Nanobody variants against a KOW domain-containing protein

Target, a eukaryotic KOW domain-containing protein or one domain of it: MHVKVGDTVKVISGNDKGKIGEVTTVMKHNSKIVVKDINLKTKHVKSREEDEQGRIIKIEAPIHSSNVMLYSKEKNVASRVGHKTLDNGKRVRYLLKTGEIIDSAENWKRAVKEKEKSTEVAAAA

Starting nanobody: QVQLQESGGGLVQPGGSLRLSCAASGFTVSKTIMYWVRQAPEKGLEWVSTIDDQRGDTYYKDSVKGRFTVSRDNAKNTLYLQMNSLKPEDAAQYYCAANITRGGKLREYRGQGTQVTVSS

Predicted structure:
Amino acid sequence: MHVKVGDTVKVISGNDKGKIGEVTTVMKHNSKIVVKDINLKTKHVKSREEDEQGRIIKIEAPIHSSNVMLYSKEKNVASRVGHKTLDNGKRVRYLLKTGEIIDSAENWKRAVKEKEKSTEVAAAA
Amino acid sequence: QVQLQESGGGLVQPGGSLRLSCAASGFTVSKTIMYWVRQAPEKGLEWVSTIDDQRGDTYYKDSVKGRFTVSRDNAKNTLYLQMNSLKPEDAAQYYCAANITRGGKLREYRGQGTQVTVSS
Repeated sequence: MHVKVGDTVKVISGNDKGKIGEVTTVMKHNSKIVVKDINLKTKHVKSREEDEQGRIIKIEAPIHSSNVMLYSKEKNVASRVGHKTLDNGKRVRYLLKTGEIIDSAENWKRAVKEKEKSTEVAAAA
Repeated sequence: QVQLQESGGGLVQPGGSLRLSCAASGFTVSKTIMYWVRQAPEKGLEWVSTIDDQRGDTYYKDSVKGRFTVSRDNAKNTLYLQMNSLKPEDAAQYYCAANITRGGKLREYRGQGTQVTVSS
């Protein structure tokens, strides 16, 4: 599956086509994802109290990962994903159209810290 | 050091053509994903076209497909954008760019840009 939690994606098919959101959940077994504010379904939550009125809430339902593409907010472009190995041996995803490295927020933060550490060690040597 | 220098912009009538050039130094264009972005006044950057570092596969923004052609001359280490059938909405500052990884560090390099103006 080409999509990870934290990715920014653009919906390319269905009722939410054209909308952009952040992936909050990935369901690998059925290739589905949950994207914030996308595929909202109205759900009536029953009250457990006799005199309380039930609540209507909206919750993001899963969509198939084939219905989205990764999106560069900086360049305003949706792109397919490639894979490459960086000079430090780390395997990363990148946008085919821009060459931007795309990882989840955790993976990106870790990759940046590792690059800074490598640069610092090289300067010390 | 990495340098990118765009040229070939100018004033053209609707339906006209321009060829933008991007001379690169400090890296090899044929081994790098190269792309064109543009920016109209008070608007964000907009991706236009890309040529990849593999077989030279090309990609285009939908609104420019069939009108724009990205290419490169590996001997001159130069990227091109042929723009035909220009429309007023194509008017912008055009930049060539690349994301280059060196020592595990990714940086975007972008030239100074070249202005394309389309007016009747």

The site centred on two stretches of the target, Glu74 to Val77 and Tyr94 to Ile101, both mostly loop. Binder framework residues Val37, Leu45 and Trp47 met the first, with Trp47 also reaching target Lys97, and the CDRs supplied the remaining contacts. Residues are numbered sequentially along each chain, not by an antibody scheme. All structures and outcomes were computed predictions, with no assay behind them.

The first candidate carried p.Thr50Tyr in CDR2, where the threonine lay against target Lys97 and hydrogen-bonded to its backbone. The swap was predicted to compromise affinity severely, and the starting design remained the current lead. No reliable binding pose emerged. A tyrosine ring was probably too large for a position so near the target's main chain.

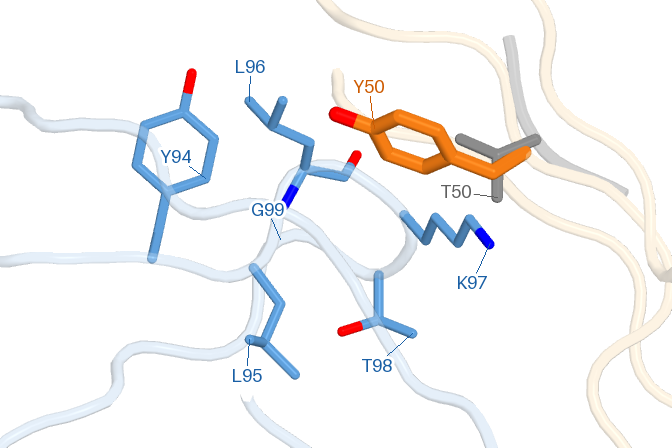
The p.Thr50Tyr variant laid onto the earlier pose near target Tyr94 to Gly99, with the old side chain gray, the new one orange and target residues blue. Throughout, dashed lines are the polar contacts of just the one model drawn; the text counts only contacts that most of the models share.

Next came p.Ile100Val in CDR3, at a residue with no persistent target contact. In the model it appeared to have essentially no effect on binding, and it was not kept. Valine also stayed clear of the target, which may be why losing a methyl group mattered little. A salt bridge formed elsewhere, between binder Arg110 and target Glu74, without evident benefit.

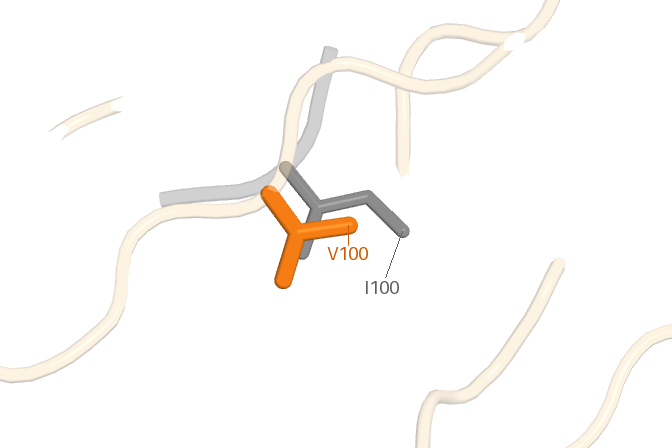
The p.Ile100Val swap, with no target residue near enough to draw.

The following candidate paired p.Thr32Asn in CDR1 with p.Gly104Ser in CDR3. Thr32 had no lasting contact, and Gly104 only grazed target Asp87. The pair outperformed the current lead in the prediction, and both swaps were carried forward. Asn32 remained off the target, Ser104 brushed target Asn88, and binder Asn99 gained contact with target Glu100. These small shifts did not clearly explain the gain, and neither swap could be credited alone.

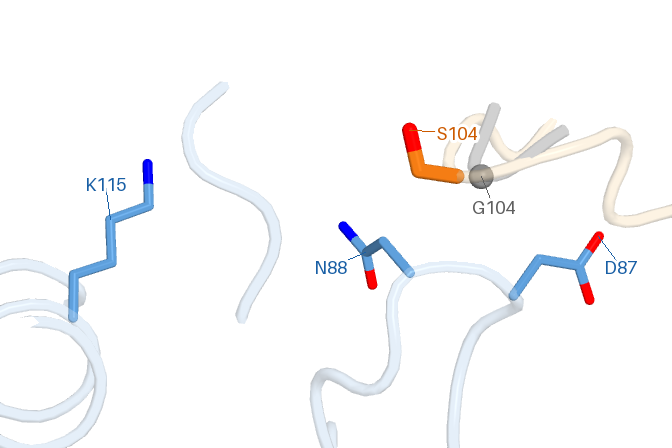
The p.Gly104Ser swap near target Asp87, Asn88 and Lys115.

In CDR1, p.Ile33Phe replaced a side chain that rested on target Tyr94 and Thr98. The mutation lowered predicted affinity and was dropped. Phenylalanine left Tyr94 and lay along target Leu96 to Gly99, while binder Tyr59 picked up Leu96. However, binder Tyr35 lost target Thr98, and binder Asn99 lost target Gly99 and Glu100. The larger ring seemed to make its contacts at the expense of its neighbours' fit.

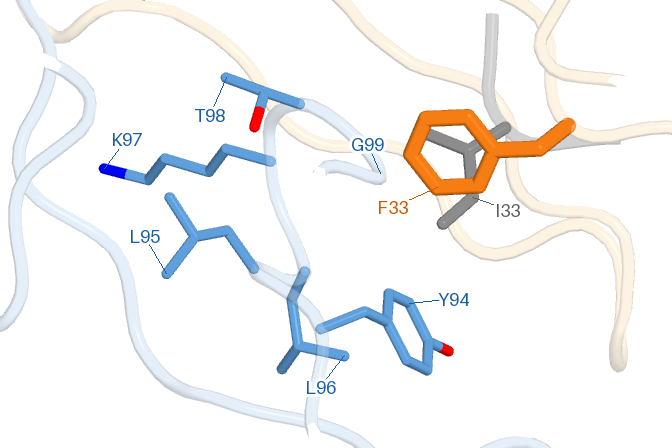
The p.Ile33Phe swap beside target Tyr94 to Gly99.

The p.Thr50Tyr swap was then made on the lead containing Asn32 and Ser104, where Thr50 still touched target Lys97 and bonded to its backbone. It appeared to impair modelled binding greatly and was set aside. Once again the complex could not be placed with confidence, consistent with a local shortage of room that the other swaps had not relieved.

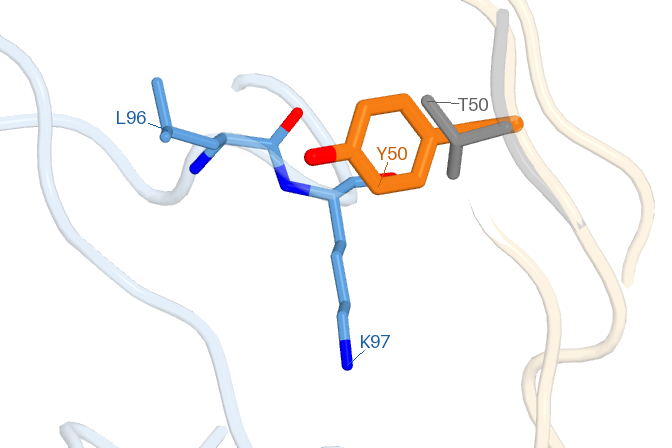
The p.Thr50Tyr variant laid onto the earlier pose beside target Leu96 and Lys97.

The swap p.Glu108Lys reversed a charge in CDR3. The glutamate formed a salt bridge with target Lys75 while lying near the negatively charged target Glu74. This candidate was predicted to fall far below the current lead, which stayed in place. It gave no dependable pose. Lysine might have paired with Glu74, but replacing attraction to Lys75 with repulsion apparently mattered more.

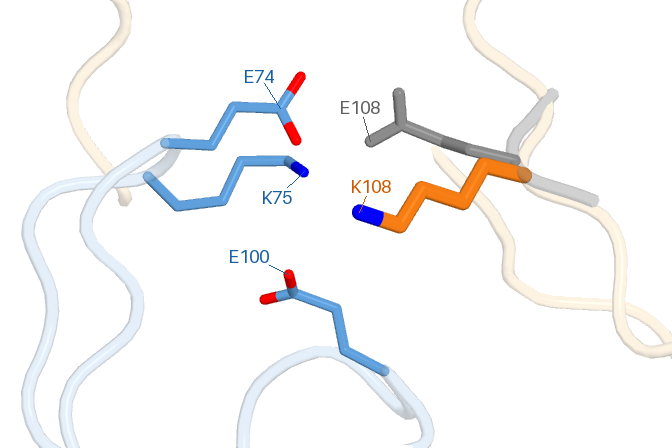
The p.Glu108Lys variant overlaid on the earlier pose near target Glu74, Lys75 and Glu100.

With p.Tyr35Asp, CDR1 exchanged a ring that sat against target Lys75 and Thr98 for a short acid. The mutation sharply reduced computed affinity and was not retained. The model found no convincing arrangement of the two proteins. Although a lysine was nearby, aspartate probably lacked the reach and surface with which tyrosine spanned both target stretches.

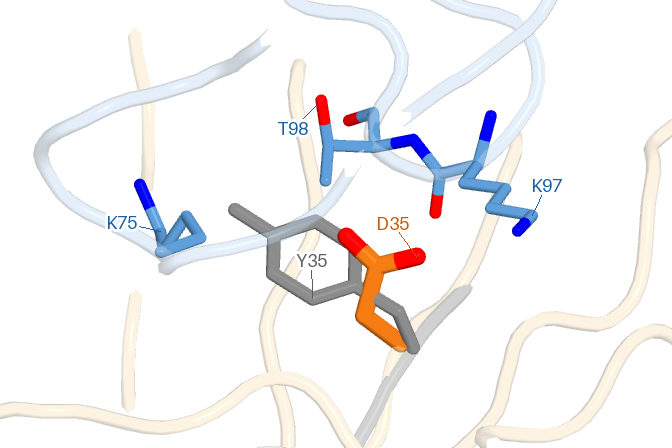
The p.Tyr35Asp variant overlaid on the earlier pose near target Lys75, Lys97 and Thr98.

Another candidate combined p.Tyr35Gln with p.Gly103Ile in CDR3. Tyr35 contacted target Lys75 and Thr98, and the Gly103 backbone hydrogen-bonded to target Asp87. Together the swaps appeared to weaken predicted binding, and neither was kept. Gln35 hydrogen-bonded to Lys75 and the Thr98 backbone and still lay against Thr98. Ile103 lost the bond to Asp87 and only skimmed target Leu86 to Asn88. The cost could have come from the missing ring, the missing backbone bond or both.

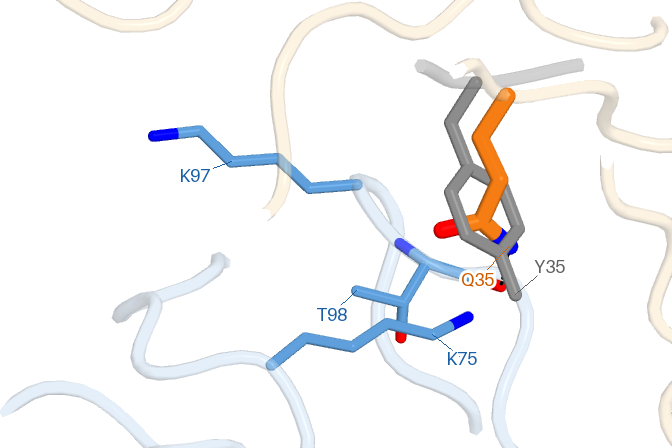
The p.Tyr35Gln swap beside target Lys75, Lys97 and Thr98.

Next, p.Ile33Met put a flexible, unbranched chain where isoleucine had touched target Tyr94 and Thr98. The candidate underperformed the current lead by a wide computed margin and was discarded. Its pose was too uncertain to assign contacts. Taken with the phenylalanine result, this suggested that the position depended on isoleucine's compact, branched shape and that hydrophobicity alone was insufficient.

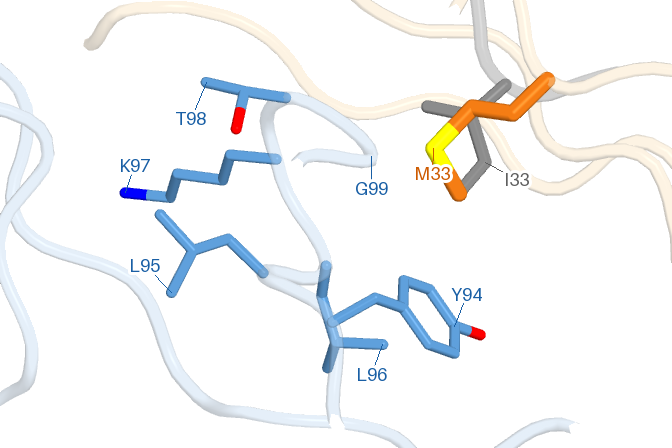
The p.Ile33Met swap near target Tyr94 to Gly99.

The pair p.Tyr35Asn and p.Glu108Tyr altered two partners of target Lys75: the ring that also touched target Thr98, and the acid that made the salt bridge. The mutations were predicted to cost a great deal of affinity, so the lead was unchanged. No trustworthy pose remained. Losing both packing and charge pairing at Lys75 was a plausible cause, though this candidate could not separate their shares.

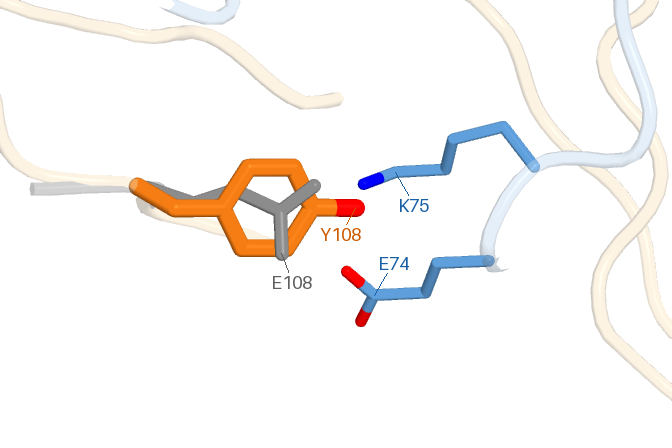
The p.Glu108Tyr swap, with the variant laid onto the earlier pose near target Glu74 and Lys75.

In CDR2, p.Tyr59Arg replaced a residue that had no consistent contact with the target. It appeared to improve modelled binding, and this candidate became the current lead. Arg59 settled against target Lys97, although it also approached the like charge of target Arg80. Its long side chain may have added useful packing, since the contacts offered no favourable charge pairing to explain the gain.

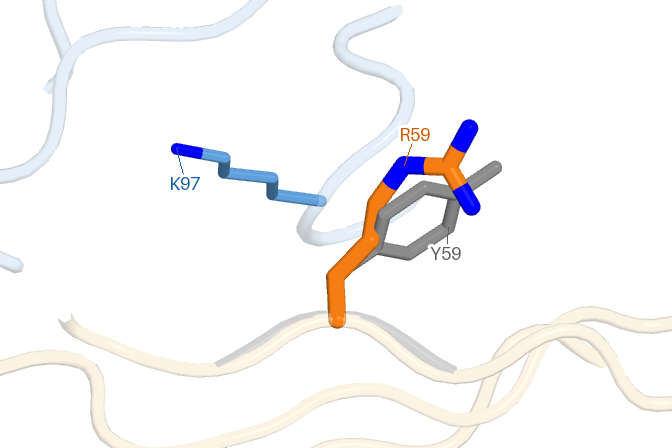
The p.Tyr59Arg swap beside target Lys97, with the old binder laid onto the new pose.

The next candidate joined p.Tyr35Gln to p.Ser104Tyr. Tyr35 rested on target Lys75 and Thr98, and Ser104 on target Asn88. The prediction placed it below the current lead, and it went no further. Gln35 again hydrogen-bonded to Lys75 and the Thr98 backbone, while Tyr104 kept Asn88 and reached target Lys115. Elsewhere, binder Ile33 lost Thr98 and binder Asn99 lost target Glu100. Both Gln35 candidates had fared worse, hinting that hydrogen bonds did not replace the ring, but glutamine was never tested alone.

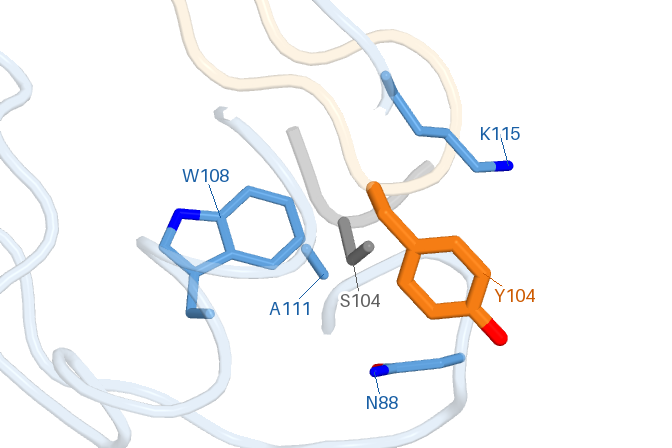
The p.Ser104Tyr swap near target Asn88, Trp108, Ala111 and Lys115, with the old binder laid onto the new pose.

Then p.Glu108Tyr was made by itself, at the glutamate that paired with target Lys75 beside Glu74. The mutation heavily compromised predicted affinity and was rejected. The complex had no well-defined pose even with binder Tyr35 intact. This swap alone therefore sufficed for a large loss, probably because a neutral ring could not supply the salt bridge.

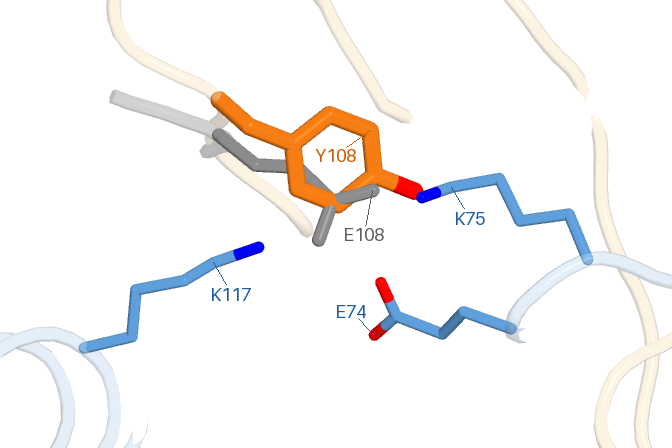
The p.Glu108Tyr variant overlaid on the earlier pose near target Glu74, Lys75 and Lys117.

In CDR3, p.Leu106Ser shortened a side chain that leaned on target Glu100 and Ile101. It appeared to strengthen binding in the model and was carried forward. Ser106 kept the contact with Ile101 and gave up Glu100. A small polar residue may have suited the nearby acid better than leucine did, or let the loop settle differently, but the contacts alone did not establish the reason.

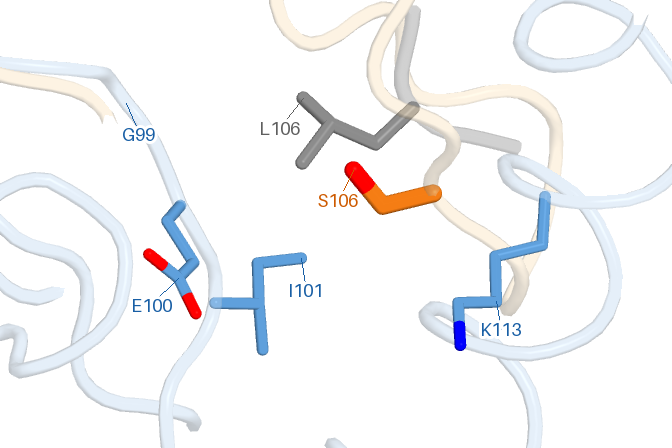
The p.Leu106Ser swap near target Gly99, Glu100, Ile101 and Lys113.

Also in CDR3, p.Asn99Leu replaced an amide that hydrogen-bonded to the backbone of target Thr98 and lay against target Gly99 and Glu100. The candidate was computed to trail far behind the current lead and was not adopted. No credible pose was obtained. Leucine is close to asparagine in size but its side chain cannot hydrogen-bond, so the lost backbone bond was the likely cause.

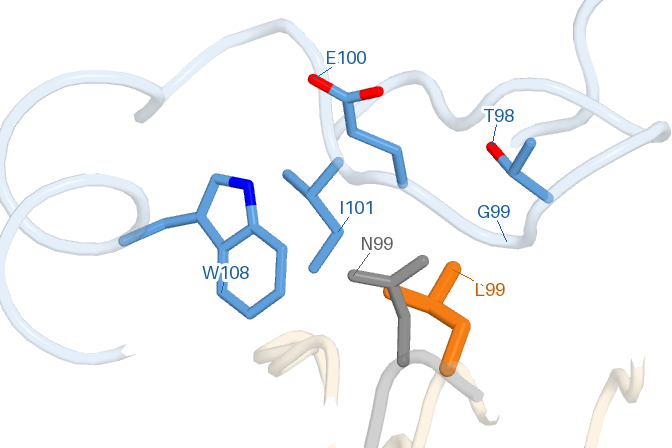
The p.Asn99Leu variant laid onto the earlier pose near target Thr98 to Ile101 and Trp108.

The swap p.Glu108Met changed the binder glutamate that bridged to target Lys75, sat near target Glu74 and by now also touched target Trp108. It caused a large drop in predicted affinity, and the lead stood. The model could not dock this variant reliably. Methionine offered similar length without the charge, which again pointed to the salt bridge as the important feature.

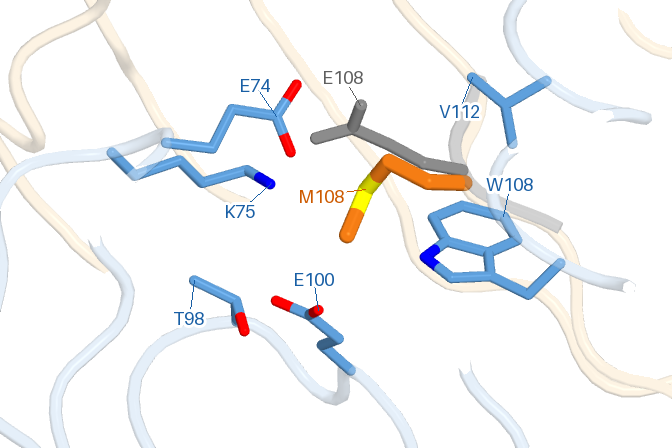
The p.Glu108Met variant laid onto the earlier pose near target Glu74, Lys75, Glu100 and Trp108.

The best design overall carried p.Thr32Asn, p.Tyr59Arg, p.Gly104Ser and p.Leu106Ser. It had a confidently modelled interface and was predicted to bind far better than the start.

Final nanobody: QVQLQESGGGLVQPGGSLRLSCAASGFTVSKNIMYWVRQAPEKGLEWVSTIDDQRGDTRYKDSVKGRFTVSRDNAKNTLYLQMNSLKPEDAAQYYCAANITRGSKSREYRGQGTQVTVSS

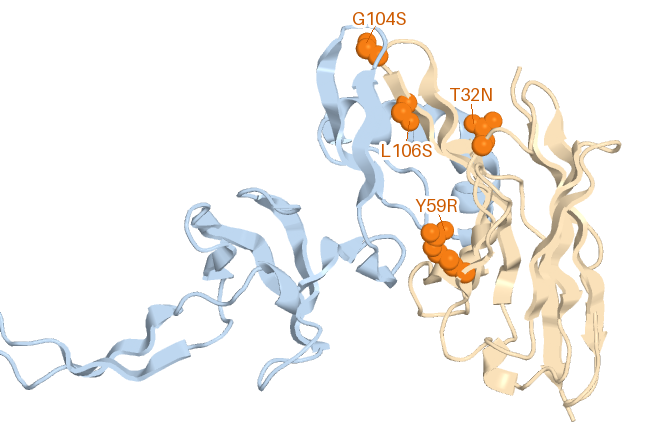
The whole final complex, with the target pale blue, the binder pale orange and side chains that differ from the start shown as orange spheres.

The predictions favoured a binder that held target Lys75 and the loop around target Lys97 and Thr98 together. At Lys75, this meant an acid at binder position 108 and the Tyr35 ring, supported by framework Val37 and Trp47, which were never varied. Along the loop, it meant compact polar side chains able to bond to the target's backbone, binder Thr50 and Asn99, with branched Ile33 fitted against target Tyr94 and Thr98.

Gains came around this core. The predictions preferred serine to leucine at binder position 106 and arginine to tyrosine at 59, although the Arg59 contact with Lys97 did not persist in the final model. Asn32 and Ser104 were supported only as a pair. In the final complex, binder Thr101 also hydrogen-bonded to target Lys84, binder Arg107 lay on the target helix at Trp108 and Lys115, and binder Arg110 paired with target Glu74, though no swap tested these. The predictions argued against removing the negative charge at binder position 108, placing a large ring at 50, making 99 nonpolar, exchanging Ile33 for a longer or bulkier hydrophobe, or trading the Tyr35 ring for a smaller polar side chain.